Student: The target is the bacterial PhnA protein: MAKGYEAHQERLAEIGRLGKELGRRAGFACEWCGAKEELRPVDTAPERPVELEALLLLCRRCRDLYGGASEPPERLRHLEGALWSGEPVVARSAARLLRRLGAAWAEEVIEQAGIDLD

The starting minibinder is: MPIWRRLLRQLREENKDDPELIRKLDRLEELVLEDPSSEEGKKEAKRIYKEIAKRLKANYGDQLKRSPAAREMLRILKEEIEEVFRRASQ

Predicted starting complex, target first:
């Protein structure tokens, strides 16, 4: 549909306009793992108007994980710090990933970090 | 002085400019001290701790993300308070 293409292009442009603010918020590093290469925005709420508070800045590996890739939970312990992020979108998305992958070690941290997933 | 009280004192000192957090820290201390055998008090203390954690993440998010020592302080605080409630229930 022509309207769908135009809306999609406008959405991409708005995400691009937010890129500097997102980069500064993230310290120009992956908001999950801290990697500094191949950083791209991820929109966690594509059904809503674009807003900075729903964007993540993630490296390629973490974008793959966000998109459904699996890794053994024991290889993801380095994501514990993301659960303590002061940005709700970062902490919640990391918690959802770790629960999806069955990371039992993360459940105690999710509780300690006060993360509400409901 | 028990370690959980020392940690609450440290948090108050570091956050003098955050009166909402100070009120929550004071309320948590009050709940633990007044009647640690109370199940209502225990449940409320858990709720207050969760609110404290959320506010600390807003105030210290980057430090908590990068510092295992900072996270360990909060783990110890939570566990020590839970131990006070557990002992009072014996």
């Amino acid at each position: 549909m022509a309207k769908g293409y135009e809306a999609h292009q406008e959405r991409l442009a708005e995400i691009g306009r937010l890129g500097k603010e997102l980069g500064r918020r993230a310290g120009f590093a992956c908001e999950w793992c801290g990697a500094k290469e191949e950083l791209r925005p991820v929109d966690t709420a594509p059904e809503r108007p674009v807003e900075l508070e729903a964007l993540l800045l993630l490296c390629r590996r973490c974008r793959d994980l966000y998109g459904g890739a699996s890794e053994p939970p024991e290889r993801l312990r380095h994501l514990e710090g993301a659960l303590w992020s002061g940005e709700p979108v970062v902490a919640r998305s990391a918690a959802r990933l770790l629960r999806r992958l069955g990371a039992a070690w993360a459940e105690e941290v999710i509780e300690q970090a006060g993360i509400d997933l409901d | 002085m028990p370690i959980w009280r020392r940690l609450l004192r440290q948090l108050r000192e570091e956050n003098k400019d955050d009166p909402e957090l100070i009120r929550k820290l004071d309320r948590l201390e009050e709940l633990v001290l007044e009647d640690p055998s109370s199940e209502e008090g225990k449940k409320e203390a858990k709720r207050i701790y969760k609110e404290i954690a959320k506010r600390l993440k807003a105030n210290y998010g980057d430090q908590l993300k990068r510092s295992p020592a900072a996270r360990e302080m909060l783990r110890i605080l939570k566990e020590e308070i839970e131990e006070v409630f557990r002992r009072a229930s014996q």

Tutor: All the structures and binding effects here come from computation, not from measurement.

Student: What does K65→N do in the binder's third helix?

Tutor: Predicted binding is sharply reduced. K65 hydrogen-bonds to the backbone of target E31 and lies against G81. With asparagine, the binder has no reliable placement on the target. The shorter side chain probably cannot reach that backbone.

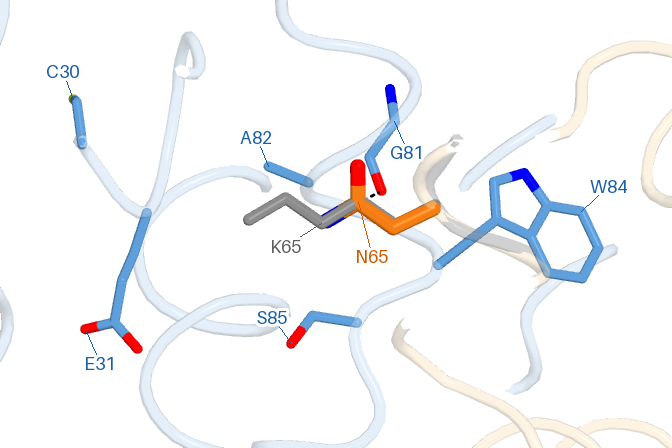
K65→N near target E31 and G81, with the old side chain gray, the new one orange and target residues blue. Dashes in these pictures mark polar contacts in a single prediction; only those that persist from model to model count as bonds in the text.

Student: How about K54→P, in the same helix?

Tutor: Predicted binding is essentially unchanged. Proline gives up the salt bridge from K54 to target D116. Binder K50 loses its bridge to D116 too, and binder Y49 leaves target Q112. These contacts seem dispensable here, but with no gain, the starting design remains our template, the best design so far.

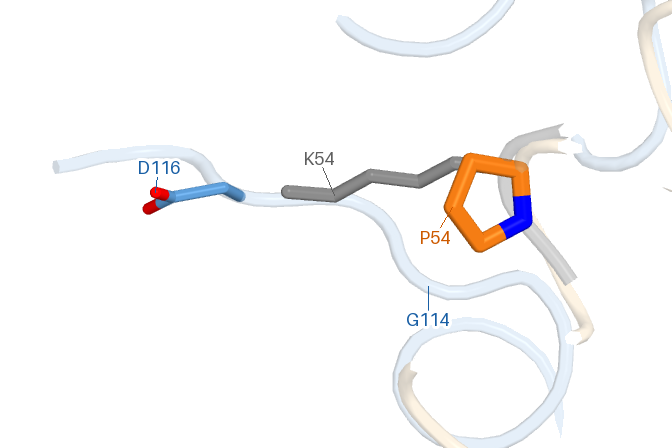
K54→P with target G114 and D116.

Student: And Y49→F/L64→Y, both in helix 3?

Tutor: The modelled interaction gets much weaker, with no dependable pose. In the template, Y49 touches target Q112 and hydrogen-bonds to its backbone, while L64 rests on target W84. Phenylalanine lacks the hydroxyl for that bond, and tyrosine may crowd W84, but either substitution could be responsible.

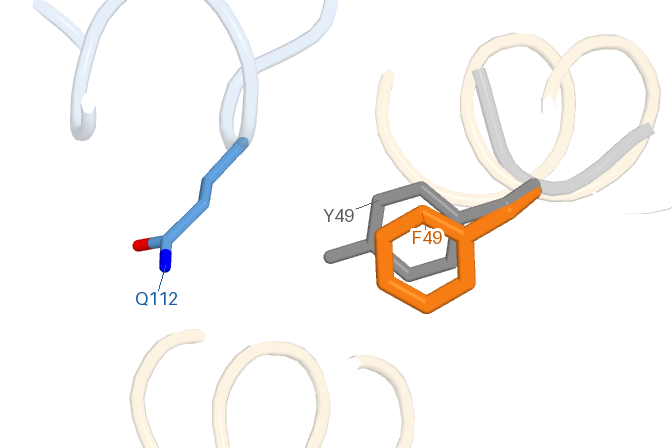
Y49→F beside target Q112, with the variant laid onto the template's pose.

Student: What if the only substitution is L64→N?

Tutor: Computed binding goes down steeply, and again the pose is uncertain. Leucine offers a nonpolar surface to the indole ring of target W84, which the smaller, polar asparagine presumably covers poorly.

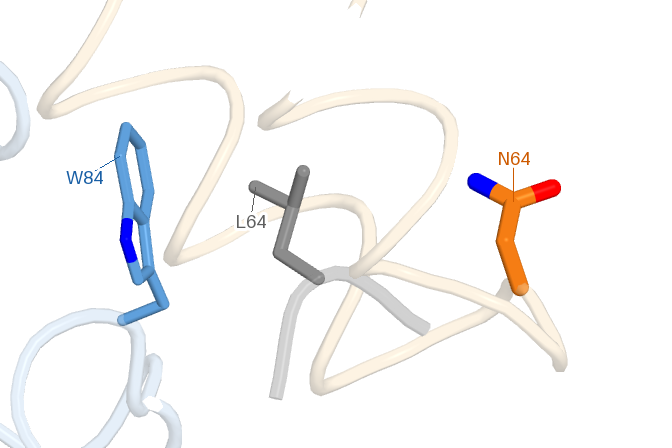
L64→N beside target W84, overlaid on the template's pose.

Student: What comes of G61→Q/R71→T, in helices 3 and 4?

Tutor: Predicted binding is greatly reduced. Binder G61 only grazes target W84 and G86, whereas R71 forms a salt bridge with target E80 and leans on W84. No convincing complex emerges for the variant. Threonine lacks arginine's charge and reach, and glutamine adds bulk, so both are suspects.

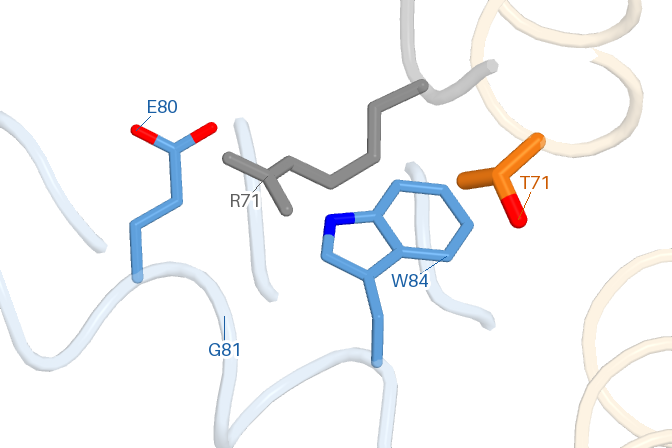
R71→T with target E80, G81 and W84, overlaid on the template's pose.

Student: And R71→P alone?

Tutor: The modelled interaction gets far weaker, leaving no trustworthy pose. Proline cannot pair with target E80 or stretch along W84. It may also distort helix 4, so the loss need not come from those contacts alone.

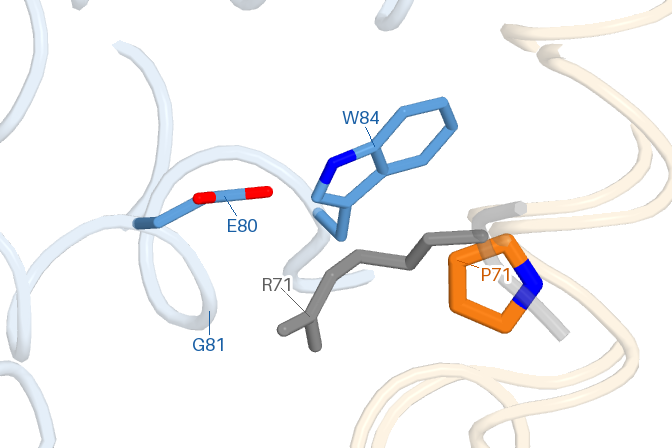
R71→P with target E80, G81 and W84, superposed on the template's pose.

Student: How does K65→Y/R71→M fare?

Tutor: Computed binding goes down a long way, and the binder's placement is unresolved. Methionine might still cover target W84 but has no charge for E80. Tyrosine may be too rigid to reproduce lysine's bond to the target E31 backbone. Their effects cannot be separated.

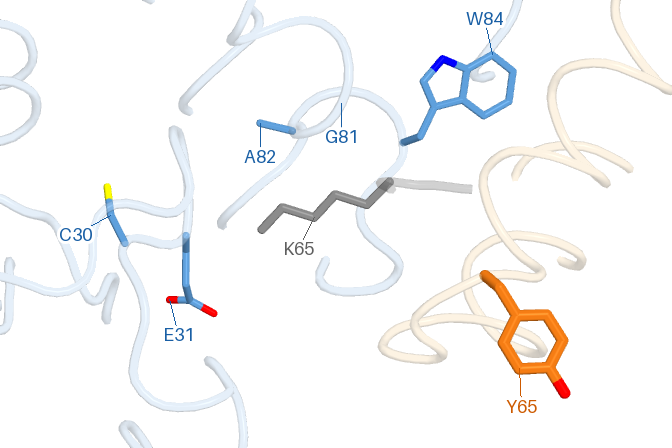
K65→Y near target E31 and G81, superposed on the template's pose.

Student: What about K78→F in helix 4?

Tutor: Predicted binding is improved. K78 touches target E111 and Q112 and makes a salt bridge with E111. Phenylalanine keeps the Q112 contact, while binder K46 takes over the bridge. The likely benefit is a broad ring against Q112 with E111 still paired. This variant becomes the template.

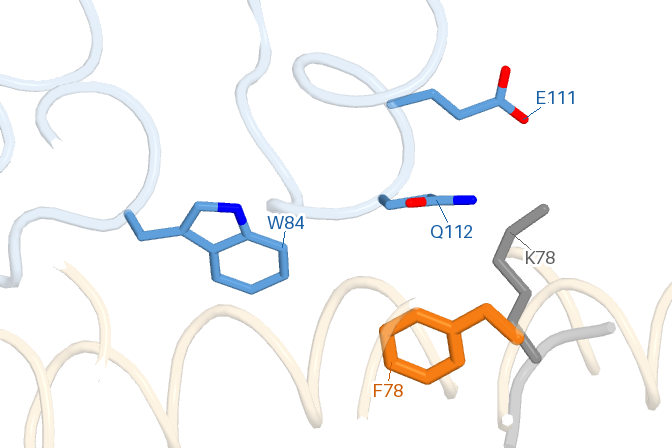
K78→F with target W84, E111 and Q112.

Student: Does R75→K, in that same helix, change anything?

Tutor: Computed binding stays about level. Arginine only brushes target Q112, and lysine settles against it more fully. Both are long and positive, which may explain the tolerance. The template keeps R75.

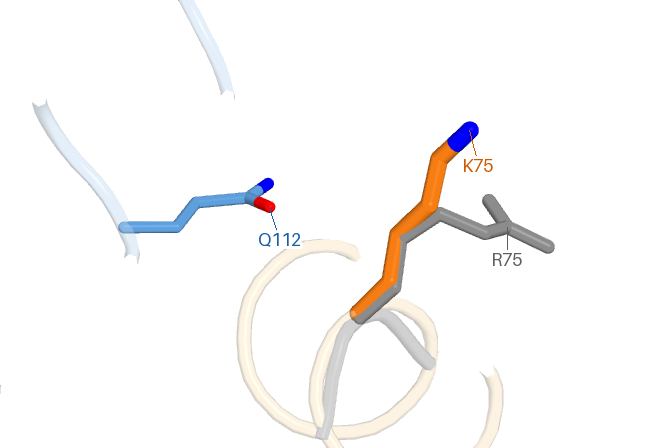
R75→K beside target Q112.

Student: What happens with G61→L in helix 3?

Tutor: The modelled interaction gets much weaker. Leucine, like glycine, makes only glancing contact with target W84 and G86, so the contacts don't explain it. The variant containing G61→Q also suffered, so perhaps this spot has little room for a side chain.

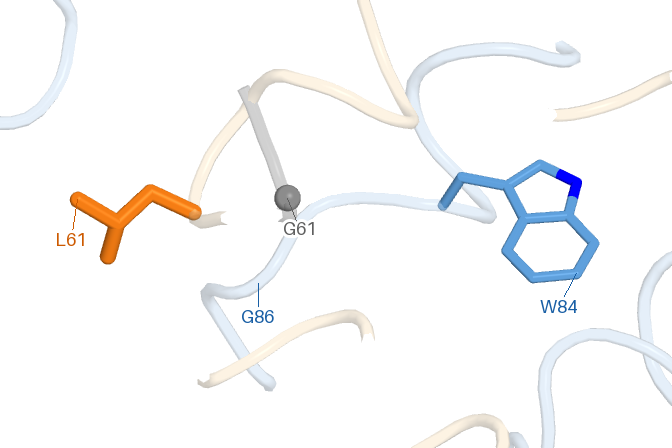
G61→L with target W84 and G86.

Student: And K50→L/E79→A, in helices 3 and 4?

Tutor: Predicted binding is reduced. K50 lies on target G114 and pairs with D116, whereas leucine merely skims E111, Q112 and G114. Binder K54 loses its bridge to D116 too. Alanine removes the negative charge of E79 from beside target E108, which ought to help, but makes no steady contact. Losing K50's packing and charge is a plausible cause, though neither substitution is isolated.

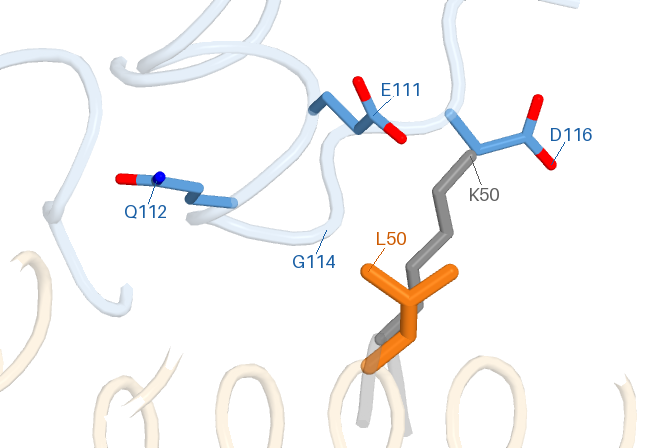
K50→L with target E111, Q112, G114 and D116.

Student: What does E79→R do by itself?

Tutor: Computed binding goes up. The binder's glutamate sits close to the like charge of target E108, and arginine turns that probable repulsion into a salt bridge. R79 joins F78 in the template.

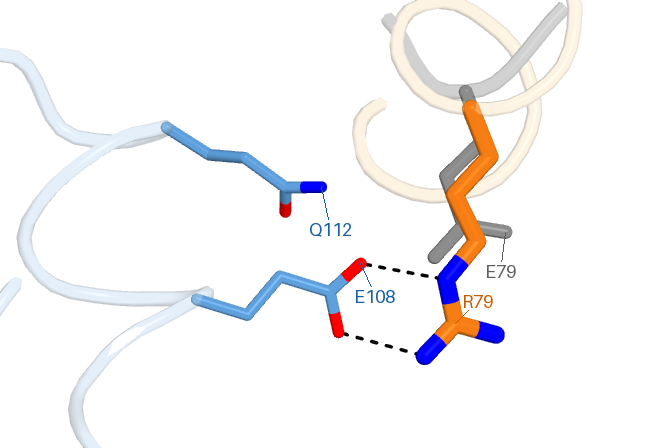
E79→R with target E108 and Q112.

Student: How about A53→S/R75→A, again in helices 3 and 4?

Tutor: Predicted binding is heavily reduced, and no reliable pose remains. In this template, binder A53 nestles against target A113, and R75 forms a salt bridge with target E80. Serine puts a hydroxyl into a nonpolar contact, while alanine removes the bridge. Either or both could matter.

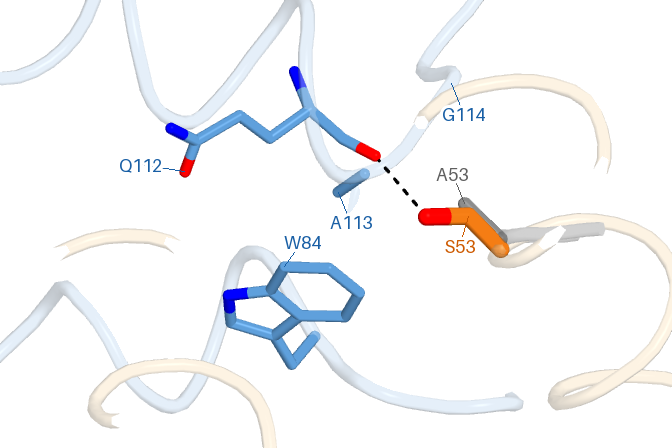
A53→S with target W84, Q112, A113 and G114.

Student: And S67→D/I76→S, in the loop before helix 4 and in the helix itself?

Tutor: The modelled interaction gets stronger. Neither position touches the target steadily, before or after. However, binder R75 gains packing against target W84 and V109 and a salt bridge with E108. The effect looks indirect, perhaps a shift in how helix 4 sits, and cannot be assigned to one substitution. Both enter the template.

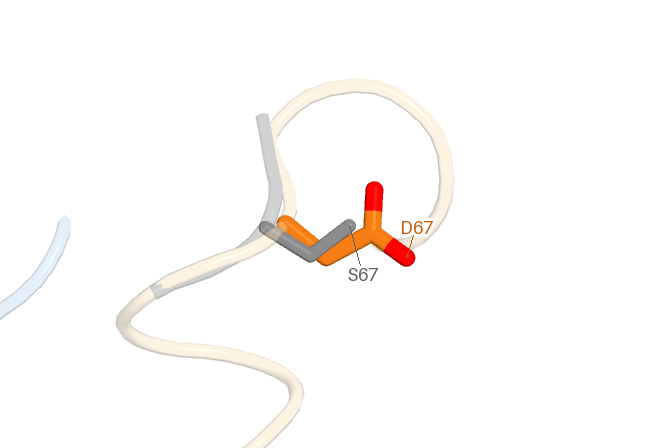
S67→D, with no target residue close enough to be drawn.

Student: What is the result of K46→R/R71→L, in helices 3 and 4?

Tutor: Computed binding goes down sharply, without a credible pose. K46 lies against target E111 and pairs with it, and R71 bridges to target E80 while covering G81 and W84. Arginine preserves the charge at 46, but leucine removes it at 71. That makes R71→L the likelier cause, in keeping with the other replacements there, though this pair cannot prove it.

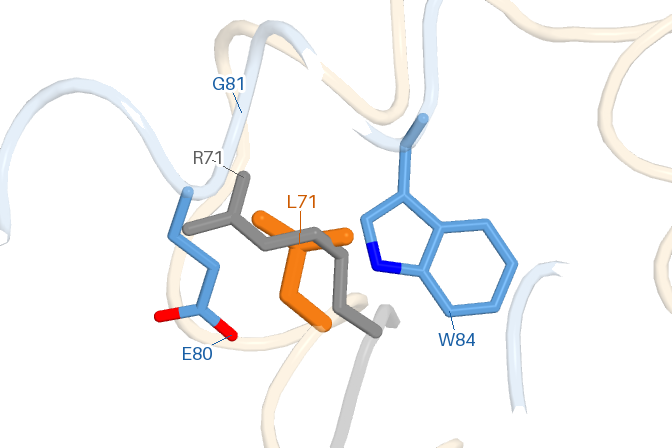
R71→L with target E80, G81 and W84.

Student: And A58→R/E82→L, in the same two helices?

Tutor: Predicted binding is reduced. Arginine, like alanine, only grazes target G86. Leucine removes a like charge near target E111 but finds no steady contact. Binder Y49 regains its packing and backbone hydrogen bond with target Q112, and F78 touches E111. Meanwhile, binder A53 leaves target A113, R75 leaves V109, and R79 loses its bridge to E108. Those losses apparently outweigh the gains, whichever substitution drives them.

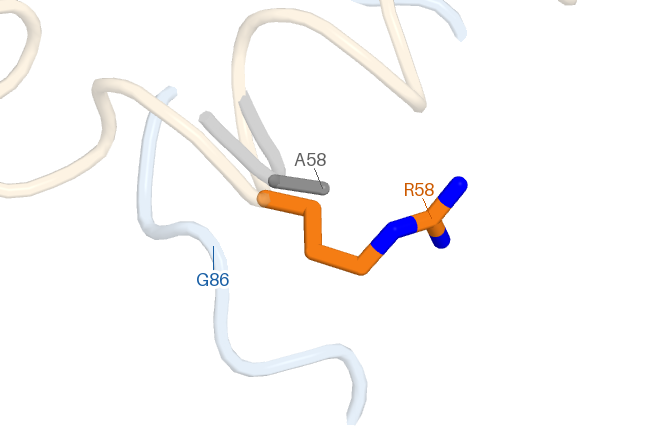
A58→R beside target G86.

Student: Which design comes out best overall?

Tutor: The template carrying S67→D/I76→S/K78→F/E79→R. Its predicted binding is greatly improved over the start, and its interface is modelled with confidence.

Its sequence is: MPIWRRLLRQLREENKDDPELIRKLDRLEELVLEDPSSEEGKKEAKRIYKEIAKRLKANYGDQLKRDPAAREMLRSLFREIEEVFRRASQ

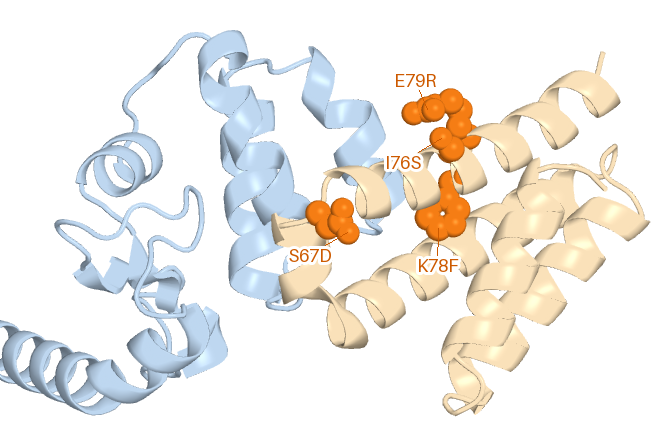
The whole final complex, with the target pale blue, the binder pale orange and side chains that differ from the start as orange spheres.

Student: So what does this target want from a binder?

Tutor: The predictions favor covering target W84 with nonpolar surface and meeting the surrounding acidic residues with long, positive side chains. Binder L64 and L74 rest on W84, together with K57, R71 and R75. K57 hydrogen-bonds to the backbone of target L83 and A113, and K65 to that of E31. K57 and L74 are never varied, so their importance is inferred from contacts alone.

For charge pairing, the models favor binder R71 at target E80, R75 at E80 and E108, R79 at E108, and K46 at E111. Lysine is tolerated at 75 in an earlier template. Binder F78 suits target Q112, the small A53 fits against A113, and K50 lies along E111 and G114. The bridge from K54 to target D116 appears less important.

The predictions argue against a polar residue at binder position 64, a shorter one at 65, loss of arginine at 71, added bulk at 61, and a negative charge facing target E108. Simply removing a like charge brings no net gain in the paired variants, whereas replacing one with a salt bridge improves computed binding.